A phenylalanine on a β-strand, with a second one in a nearby loop, gave this site its character. The target was an IPT/TIG domain-containing protein from an unclassified Okeania, and the binder was a nanobody. All structures and binding effects described here were predicted by a model, not measured in a laboratory.

Target sequence: MMIKYQNKCILSVKKADNLMNVYLNADSGEANGTLFGYSTNGLGAAPPNATVDLVPALQGVGGSGKLSIIGANFSGGGSMEVEIVTDGTSHQVVNENLGVFTSKMWSVDIQKN

Starting nanobody: QVQLVESGGGLVQAGGSLTLSCVASGRTSSVNSYGWFRQAPGKEREFVAAIIVISGSTNYADSVKGRFTISRDDAKNTVYLQMNSLKPEETAVYYCAAYIVKLPLARLGERVYWGQGTQVTVSS

Predicted structure:
């Protein structure tokens, strides 16, 4: 998936049951840092509409990069829902339930216009 | 590495009760959750119950909710499944499982360790 932005790029984590980590890779493959980390520890509750402004991290890697989203289901439910909001547009990048004792990685290419 | 040994299976009449045990050994400090799964002949392995180590939070398959209880004794590294009001369709091999997710591993892979299973037979 490819998402383009001009001025606004916001990660919106709506559901993460039980664990979600998000990090950004530069096109050069360098510089990793966790932009979002969450674990419900089995409470089953999704984070309350957590958001992260991605622009500072994107500027740090030249404006474009690959976003890696990792989810894991420790017990049950396993709902994962993530949107990226750009310049008046909302992009659903994750919307699925993981099976019990499974994990998945989703990749999103983000490019500055 | 995590080793899991189940016990407590056997023959029980419908409506009866049975307690399964699973003793965990090895590098158990990295386990995020333990669970019970079951597999009847000719069917896929299905989820029964899980417990998250750090919080003690539990979850159950809808078919067993209210009748089965998962619990854990931290001191003994043992996971239990109390099964009440058993039905003939619950005849299966029951497996204990341990789930490990490690970060910041670059490669995200499922790390599920399985026991060898214990047979539960529910007669009508």
């Amino acid at each position: 998936m490819m998402i383009k932005y001009q001025n606004k790029c916001i990660l919106s984590v709506k559901k993460a049951d039980n664990l979600m980590n998000v990090y950004l890779n530069a096109d050069s493959g360098e510089a990793n840092g966790t932009l979002f980390g969450y674990s419900t520890n089995g409470l089953g509750a999704a984070p309350p509409n957590a958001t992260v402004d991605l622009v500072p991290a994107l500027q740090g890697v030249g404006g474009s990069g690959k976003l890696s989203i990792i989810g894991a289901n420790f017990s049950g439910g396993g709902s994962m829902e993530v949107e990226i909001v750009t310049d008046g547009t909302s992009h659903q990048v994750v919307n699925e339930n993981l099976g019990v004792f499974t994990s998945k990685m989703w990749s999103v290419d983000i490019q500055k216009n | 590495q995590v080793q899991l040994v189940e016990s407590g299976g056997g023959l029980v009449q419908a409506g009866g009760s049975l307690t399964l045990s699973c003793v965990a050994s090895g590098r158990t400090s990295s386990v995020n959750s333990y669970g019970w799964f079951r597999q009847a002949p000719g069917k896929e392995r299905e989820f029964v119950a899980a417990i998250i180590v750090i919080s003690g939070s539990t979850n159950y398959a809808d078919s067993v909710k209210g009748r089965f209880t998962i619990s854990r004794d931290d001191a003994k590294n043992t996971v239990y499944l109390q099964m009440n009001s058993l039905k003939p369709e619950e005849t299966a091999v029951y497996y204990c499982a341990a789930y490990i997710v490690k970060l910041p591993l670059a490669r995200l892979g499922e790390r599920v360790y399985w026991g060898q299973g214990t047979q539960v037979t529910v007669s009508s």

Numbering runs sequentially along each chain, without an antibody scheme, and every edited residue is the binder's. In the starting model, the target's Phe101 and Phe74 met side chains from all three CDR loops, and framework Phe37 also touched Phe101. CDR2 lay against the target's Asn41 and Ser75, while CDR3 reached across its strands.

## Round 1: CDR3

The short version for Tyr99→Leu + Lys102→Arg: much worse predicted binding. Tyr99 had rested against the target's Asn73, Phe74, Phe101 and Thr102 and hydrogen-bonded to the Thr102 backbone. Leucine, shorter and lacking a hydroxyl, kept only the phenylalanines. Position 102 made no steady contact either way, so losing the tyrosine was the likelier cause.

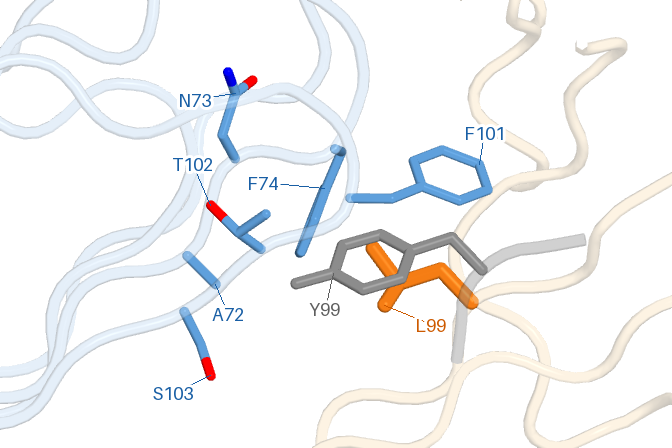
Tyr99→Leu near target Phe74, Phe101 and Thr102, with the old side chain gray, the new one orange and target residues blue. In every panel, a dashed line is a polar contact in that particular model; the text follows the consensus of the predictions, so the two can differ.

## Round 2: CDR3

Predicted binding strength for Tyr99→Trp + Gly109→Asn was far lower than for the best design so far. The model could not place this variant reliably. Tryptophan is aromatic too, but its larger ring may not have fitted between the target's Phe74 and Thr102. Gly109 had made no steady contact, though replacing it could have altered the loop.

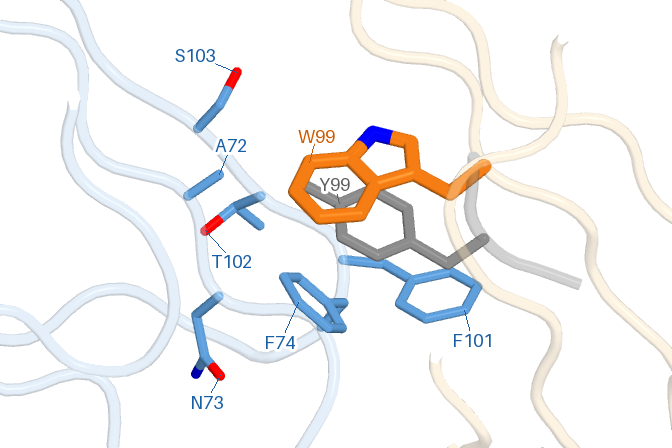
Tyr99→Trp near target Phe74, Phe101 and Thr102.

## Round 3: CDR1 and CDR2

Think of Asn32→Glu + Ile54→Phe as a predicted downgrade to binding. The new side chains kept the old partners, target Phe74 and Asn41 respectively. Elsewhere, binder Ser57 lost its hydrogen bond to target Gly42 and binder Leu103 left target Asn21, while binder Asn59 gained a bond to the target's Ser75 backbone. The interface may have shifted unfavorably.

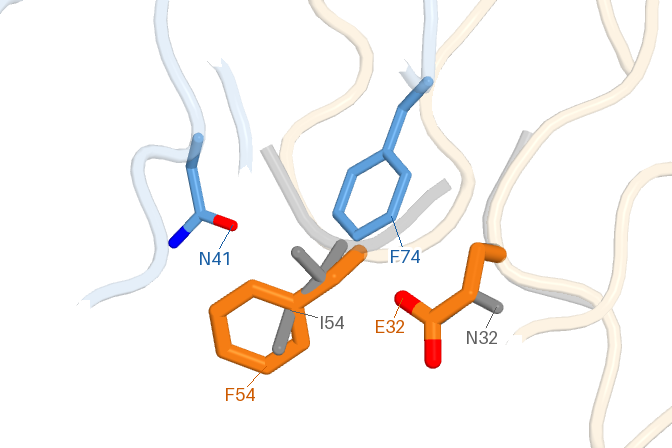
Ile54→Phe and Asn32→Glu with target Asn41 and Phe74.

## Round 4: CDR1 and CDR3

For this binder, Gly35→Arg + Tyr99→Phe was predicted to hinder binding severely. No dependable arrangement of the complex emerged. Gly35 had just grazed the target's Phe101, where a long, charged arginine probably had little room. Phenylalanine removed only the hydroxyl of Tyr99, but the accompanying edit obscured what that alone cost.

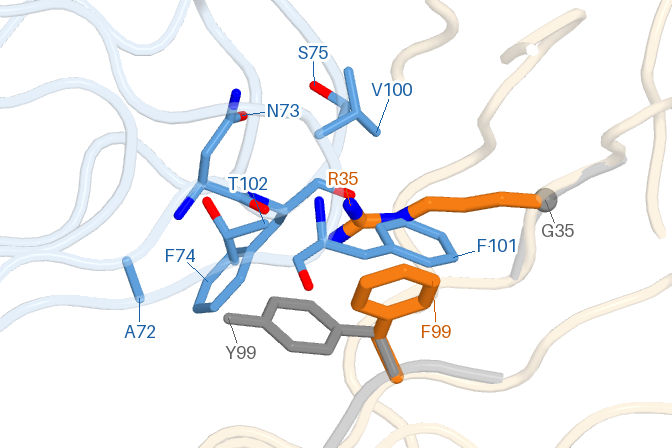
Tyr99→Phe and Gly35→Arg, laid onto the earlier pose, near target Phe74, Phe101 and Thr102.

## Round 5: CDR2 and CDR3

The short version for Ser57→Val + Tyr99→Asn: binding was predicted to be far weaker. The binder's placement became uncertain. Valine lacks the hydroxyl of Ser57, which had bonded to the target's Gly42 backbone, and asparagine offered no ring to the target's phenylalanines. Either loss could have mattered.

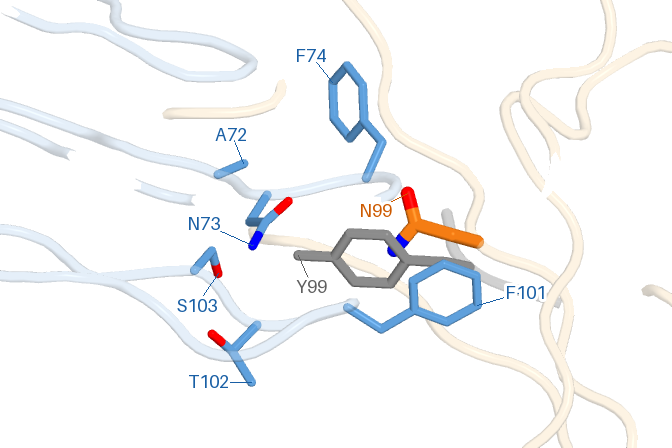
Tyr99→Asn near target Phe74, Phe101 and Thr102.

## Round 6: CDR3

Binding strength for Ala106→Gly + Glu110→Asp was predicted to exceed that of the best design so far. Glu110 had touched the target's Thr102 and bonded to its Ser103 backbone; the shorter aspartate lay against Ser103 and bonded to its side chain. Gly106 brushed the target's Tyr23 and Ile70, and binder Leu103 also gained Ile70. CDR3 may have settled closer to the strands. Both edits were carried forward.

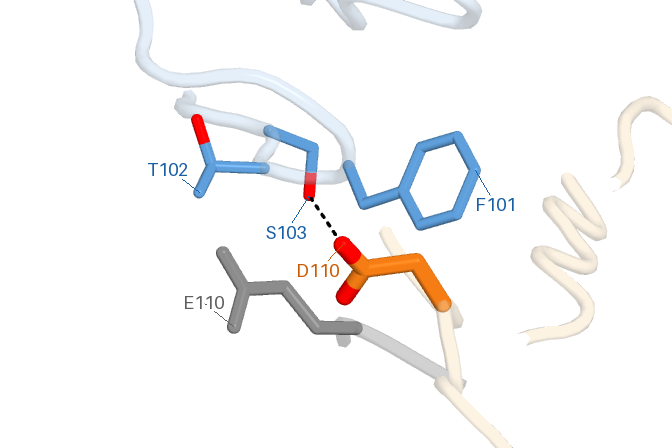
Glu110→Asp with target Phe101, Thr102 and Ser103.

## Round 7: CDR2 and CDR3

Think of Ile54→Leu + Leu103→Val as an expected upgrade to binding. Leu54 touched the target's Asn41 more lightly than isoleucine had. Val103 gave up the target's Leu19 but kept Asn21 and Ile70. These contacts did not explain the gain, although a compact valine may have sat more easily against the strands. Both edits were kept.

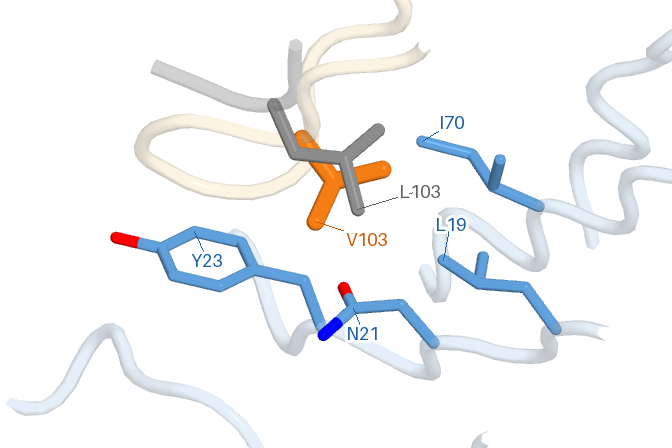
Leu103→Val with target Leu19, Asn21, Tyr23 and Ile70.

## Round 8: CDR3

For this binder, Leu105→Pro + Asp110→Leu hindered modelled binding greatly. Proline lost the contact Leu105 had made with the target's Tyr23. Leu110 touched the target's Ala72 and Ser103 but could not replace the aspartate's hydrogen bond. Binder Tyr99 also slipped off target Thr102, and binder Ala50 off target Phe101, suggesting a wider disturbance.

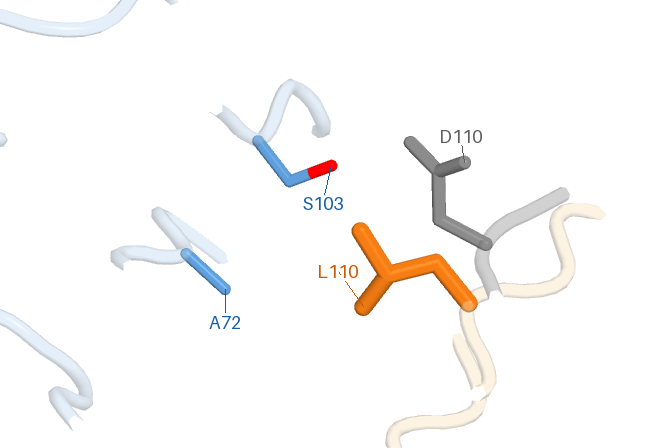
Asp110→Leu with target Ala72 and Ser103.

## Round 9: All three CDRs

The short version for Ser33→Tyr + Ser57→Thr + Gly106→Asn + Leu108→Ser: much poorer expected binding. The model found no convincing fit. Ser33 had been tucked against the target's Phe74 and Phe101, where tyrosine was probably too bulky. Leu108 had covered the target's Ile70, Ser103 and Lys104, a span serine was unlikely to match. No single edit could be blamed.

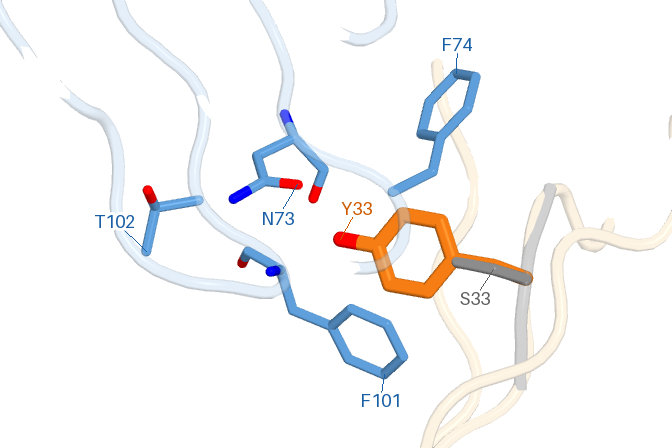
Ser33→Tyr, laid onto the earlier pose, near target Phe74 and Phe101.

## Round 10: CDR2 and CDR3

Computed binding strength for Ala50→Asp + Gly106→Phe fell far below that of the best design so far. No reliable complex was obtained. Ala50 had sat against the target's Ser75 and Phe101, so aspartate risked burying a charge beside a nonpolar ring. Gly106 had skimmed the target's strands around Tyr23 and Ile70, possibly too closely to admit phenylalanine.

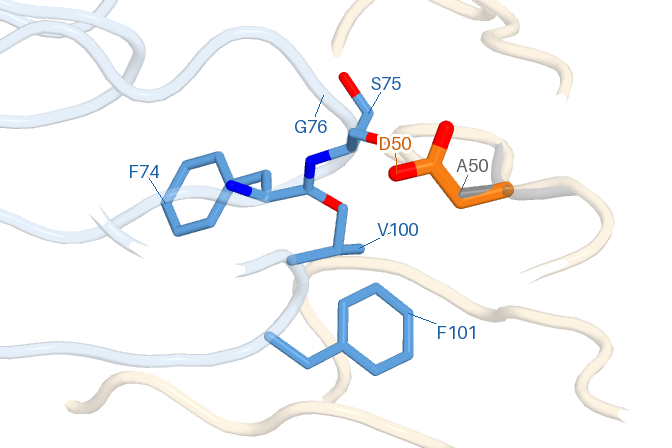
Ala50→Asp, laid onto the earlier pose, near target Ser75 and Phe101.

## Round 11: CDR2 and CDR3

Think of Ile52→Leu + Tyr99→Gln + Leu105→Tyr + Leu108→Arg as a major predicted downgrade. The binder had no trustworthy placement. Tyr99 had by then been bonding to the target's backbone at both Thr102 and Ser103, and glutamine probably could not combine that reach with aromatic packing. Arg108 also put a positive charge where leucine had met the target's Lys104. The effects could not be separated.

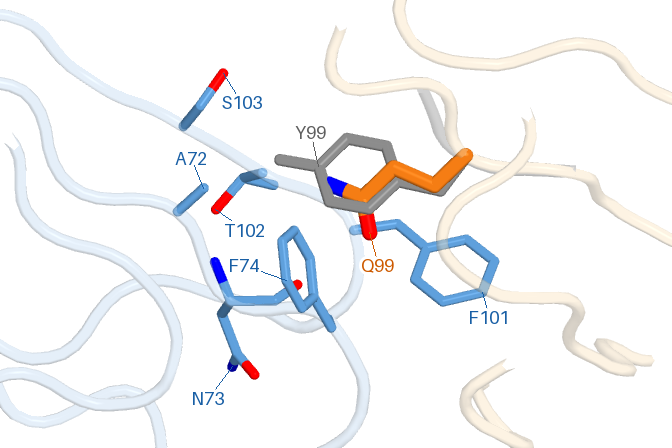
Tyr99→Gln, laid onto the earlier pose, near target Phe101, Thr102 and Ser103.

## Round 12: CDR1

For this binder, Ser33→Asn + Gly35→Val was expected to hinder binding heavily. The model could not settle on a complex. Both edits enlarged small residues next to the target's Phe101, and Ser33 had also bonded to the target's Phe74 backbone. Crowding was a plausible explanation, as with the earlier edits at these positions.

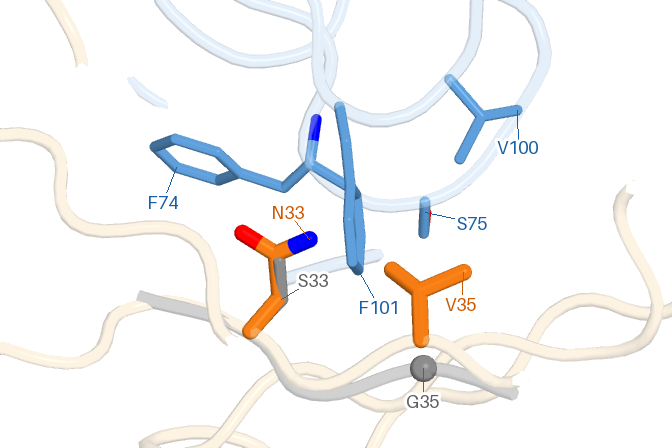
Ser33→Asn and Gly35→Val, laid onto the earlier pose, near target Phe74 and Phe101.

## Round 13: CDR1 and CDR2

The short version for Asn32→Val + Asn59→Ala: far worse computed binding. The modelled arrangement was too uncertain to read. Asn32 had leaned on the target's Phe74 and Asn59 on its Ser75. Removing both amides may have loosened the hold on that loop, but the old contacts hardly explained so large a drop.

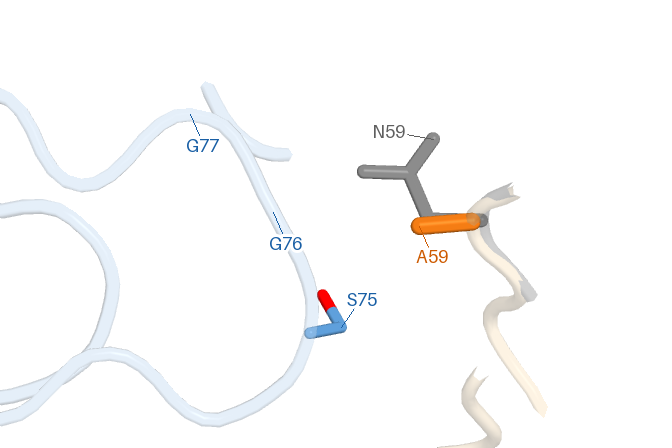
Asn59→Ala, laid onto the earlier pose, near target Ser75 and Gly76.

## Round 14: CDR1 and CDR3

Predicted binding strength for Tyr34→Leu + Leu105→Gly + Gly106→Pro + Asp110→Glu was lower than for the best design so far. Position 34 still only grazed the target's Phe101. Gly105 traded packing on the target's Tyr23 for a backbone hydrogen bond, Pro106 met target Tyr23 and Asn25, and Glu110 bonded to target Ser103. The new contacts may not have repaid reshaping the loop, which also saw binder Val103 leave target Asn21.

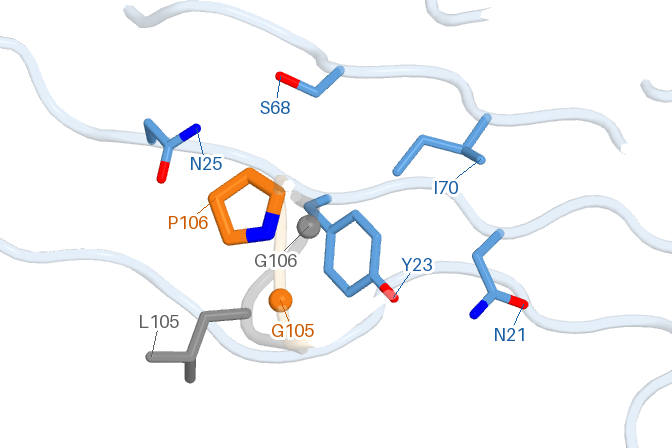
Gly106→Pro and Leu105→Gly with target Asn21, Tyr23 and Asn25.

## Round 15: CDR1 and CDR3

Think of Asn32→Tyr + Ala97→Ser + Gly106→Asp + Leu108→Thr as a steep downgrade in predicted binding. Tyr32 and Ser97 stayed on the target's Phe74 and Phe101 respectively, and Asp106 barely reached the strands. Thr108 lost the leucine's contacts with target Ile70, Ser103 and Lys104, a likely contributor. CDR2 also lost contacts with target Asn41 and Ser75.

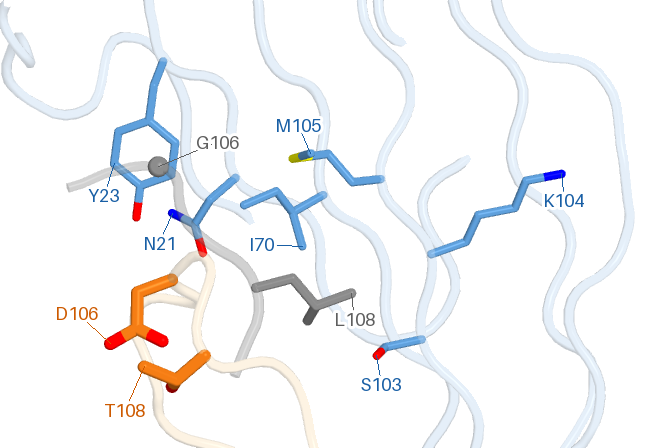
Leu108→Thr and Gly106→Asp with target Tyr23, Ile70, Ser103 and Lys104.

## Round 16: CDR1 and CDR3

For this binder, Ser33→Ala + Tyr34→Glu + Leu105→Arg + Gly109→Ile was predicted to help binding. Ala33 gave up the serine's bond to the target's Phe74 backbone but still nestled against Phe74 and Phe101, so small size may have mattered more than the hydroxyl. Arg105 stayed on the target's Tyr23, where its cationic group could suit the ring. Glu34 barely touched the target, and Ile109 made no steady contact. No new contact explained the gain. All four edits were carried forward.

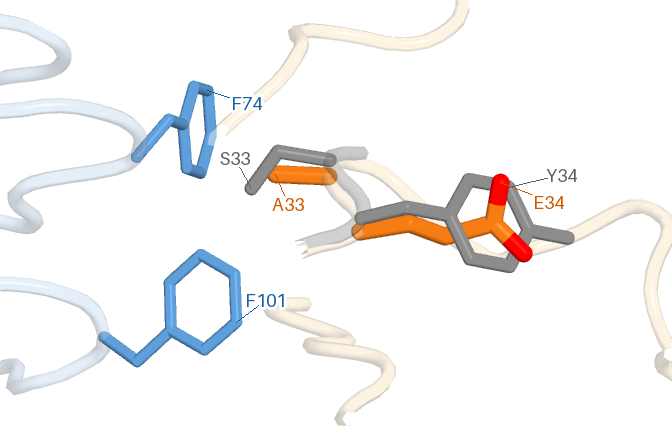
Ser33→Ala and Tyr34→Glu with target Phe74 and Phe101.

## Round 17: CDR3

The short version for Val103→Leu + Arg105→Gly: worse predicted binding. Leucine met the same target residues as valine, Asn21 and Ile70, whereas glycine kept only a faint touch on the target's Tyr23. Losing that packing was the more visible cost, though the return to leucine may have contributed.

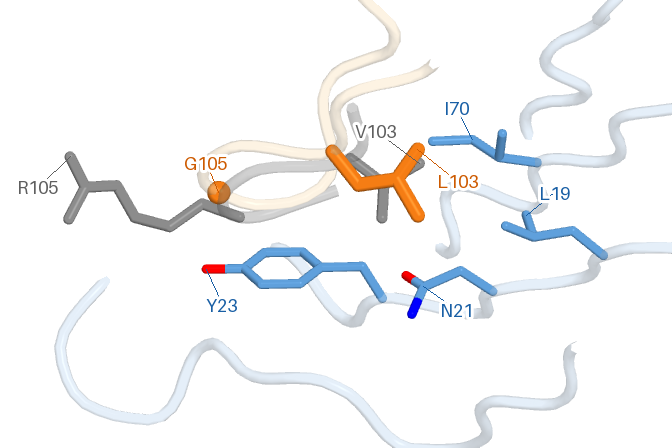
Val103→Leu and Arg105→Gly with target Asn21, Tyr23 and Ile70.

## Round 18: CDR2 and CDR3

Modelled binding strength for Ser57→Glu + Leu108→Tyr was below that of the best design so far. Ser57, by then lying against the target's Asn41 and bonded to its backbone, gave way to a glutamate that bonded to the target's Gly44 backbone instead. Tyr108 kept the leucine's partners and added target Met105. That wider coverage may not have offset leaving Asn41.

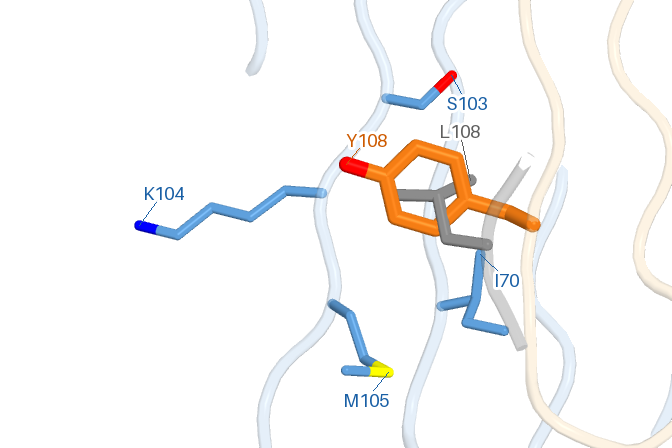
Leu108→Tyr with target Ile70, Ser103, Lys104 and Met105.

## What the predictions favored

The overall best design came from round 16. It carried Ser33→Ala + Tyr34→Glu + Ile54→Leu + Leu103→Val + Leu105→Arg + Ala106→Gly + Gly109→Ile + Glu110→Asp. It was predicted to bind far better than the start, with a confidently modelled interface.

Final nanobody: QVQLVESGGGLVQAGGSLTLSCVASGRTSSVNAEGWFRQAPGKEREFVAAIIVLSGSTNYADSVKGRFTISRDDAKNTVYLQMNSLKPEETAVYYCAAYIVKVPRGRLIDRVYWGQGTQVTVSS

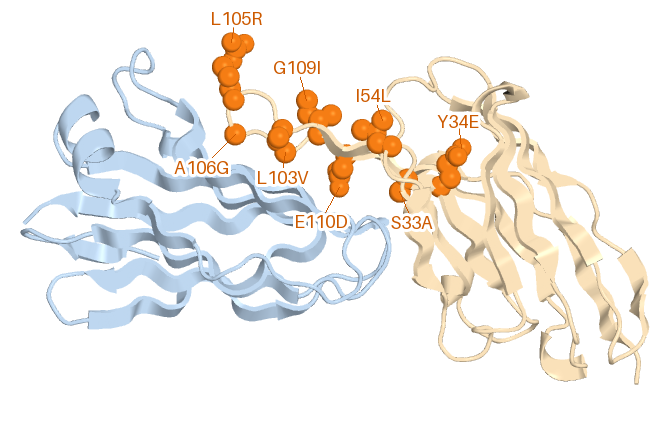
The final complex, target pale blue and binder pale orange, with side chains that differ from the start as orange spheres.

Every round changed several residues, so these preferences are inferences. At the target's Phe74 and Phe101, the predictions favored binder Tyr99, which packed on both rings and hydrogen-bonded to target Thr102 and Ser103. Every variant replacing it fared far worse. Around it they favored small residues: binder Ala33, Gly35, Ala50 and Ala97.

Along the target's strands, they favored a compact hydrophobic residue at binder 103 against Asn21 and Ile70, arginine or leucine at 105 against Tyr23, glycine at 106, leucine at 108 over Ile70 and Lys104, and a short hydrogen-bonding aspartate at 110 for Ser103. At the target's loops, they favored keeping binder Asn32 by Phe74, Ser57 by Asn41 and Asn59 by Ser75.

The predictions argued against adding bulk or charge at binder 33, 35 and 50, enlarging 106, removing the side chain at 105, and putting a small polar residue at 108.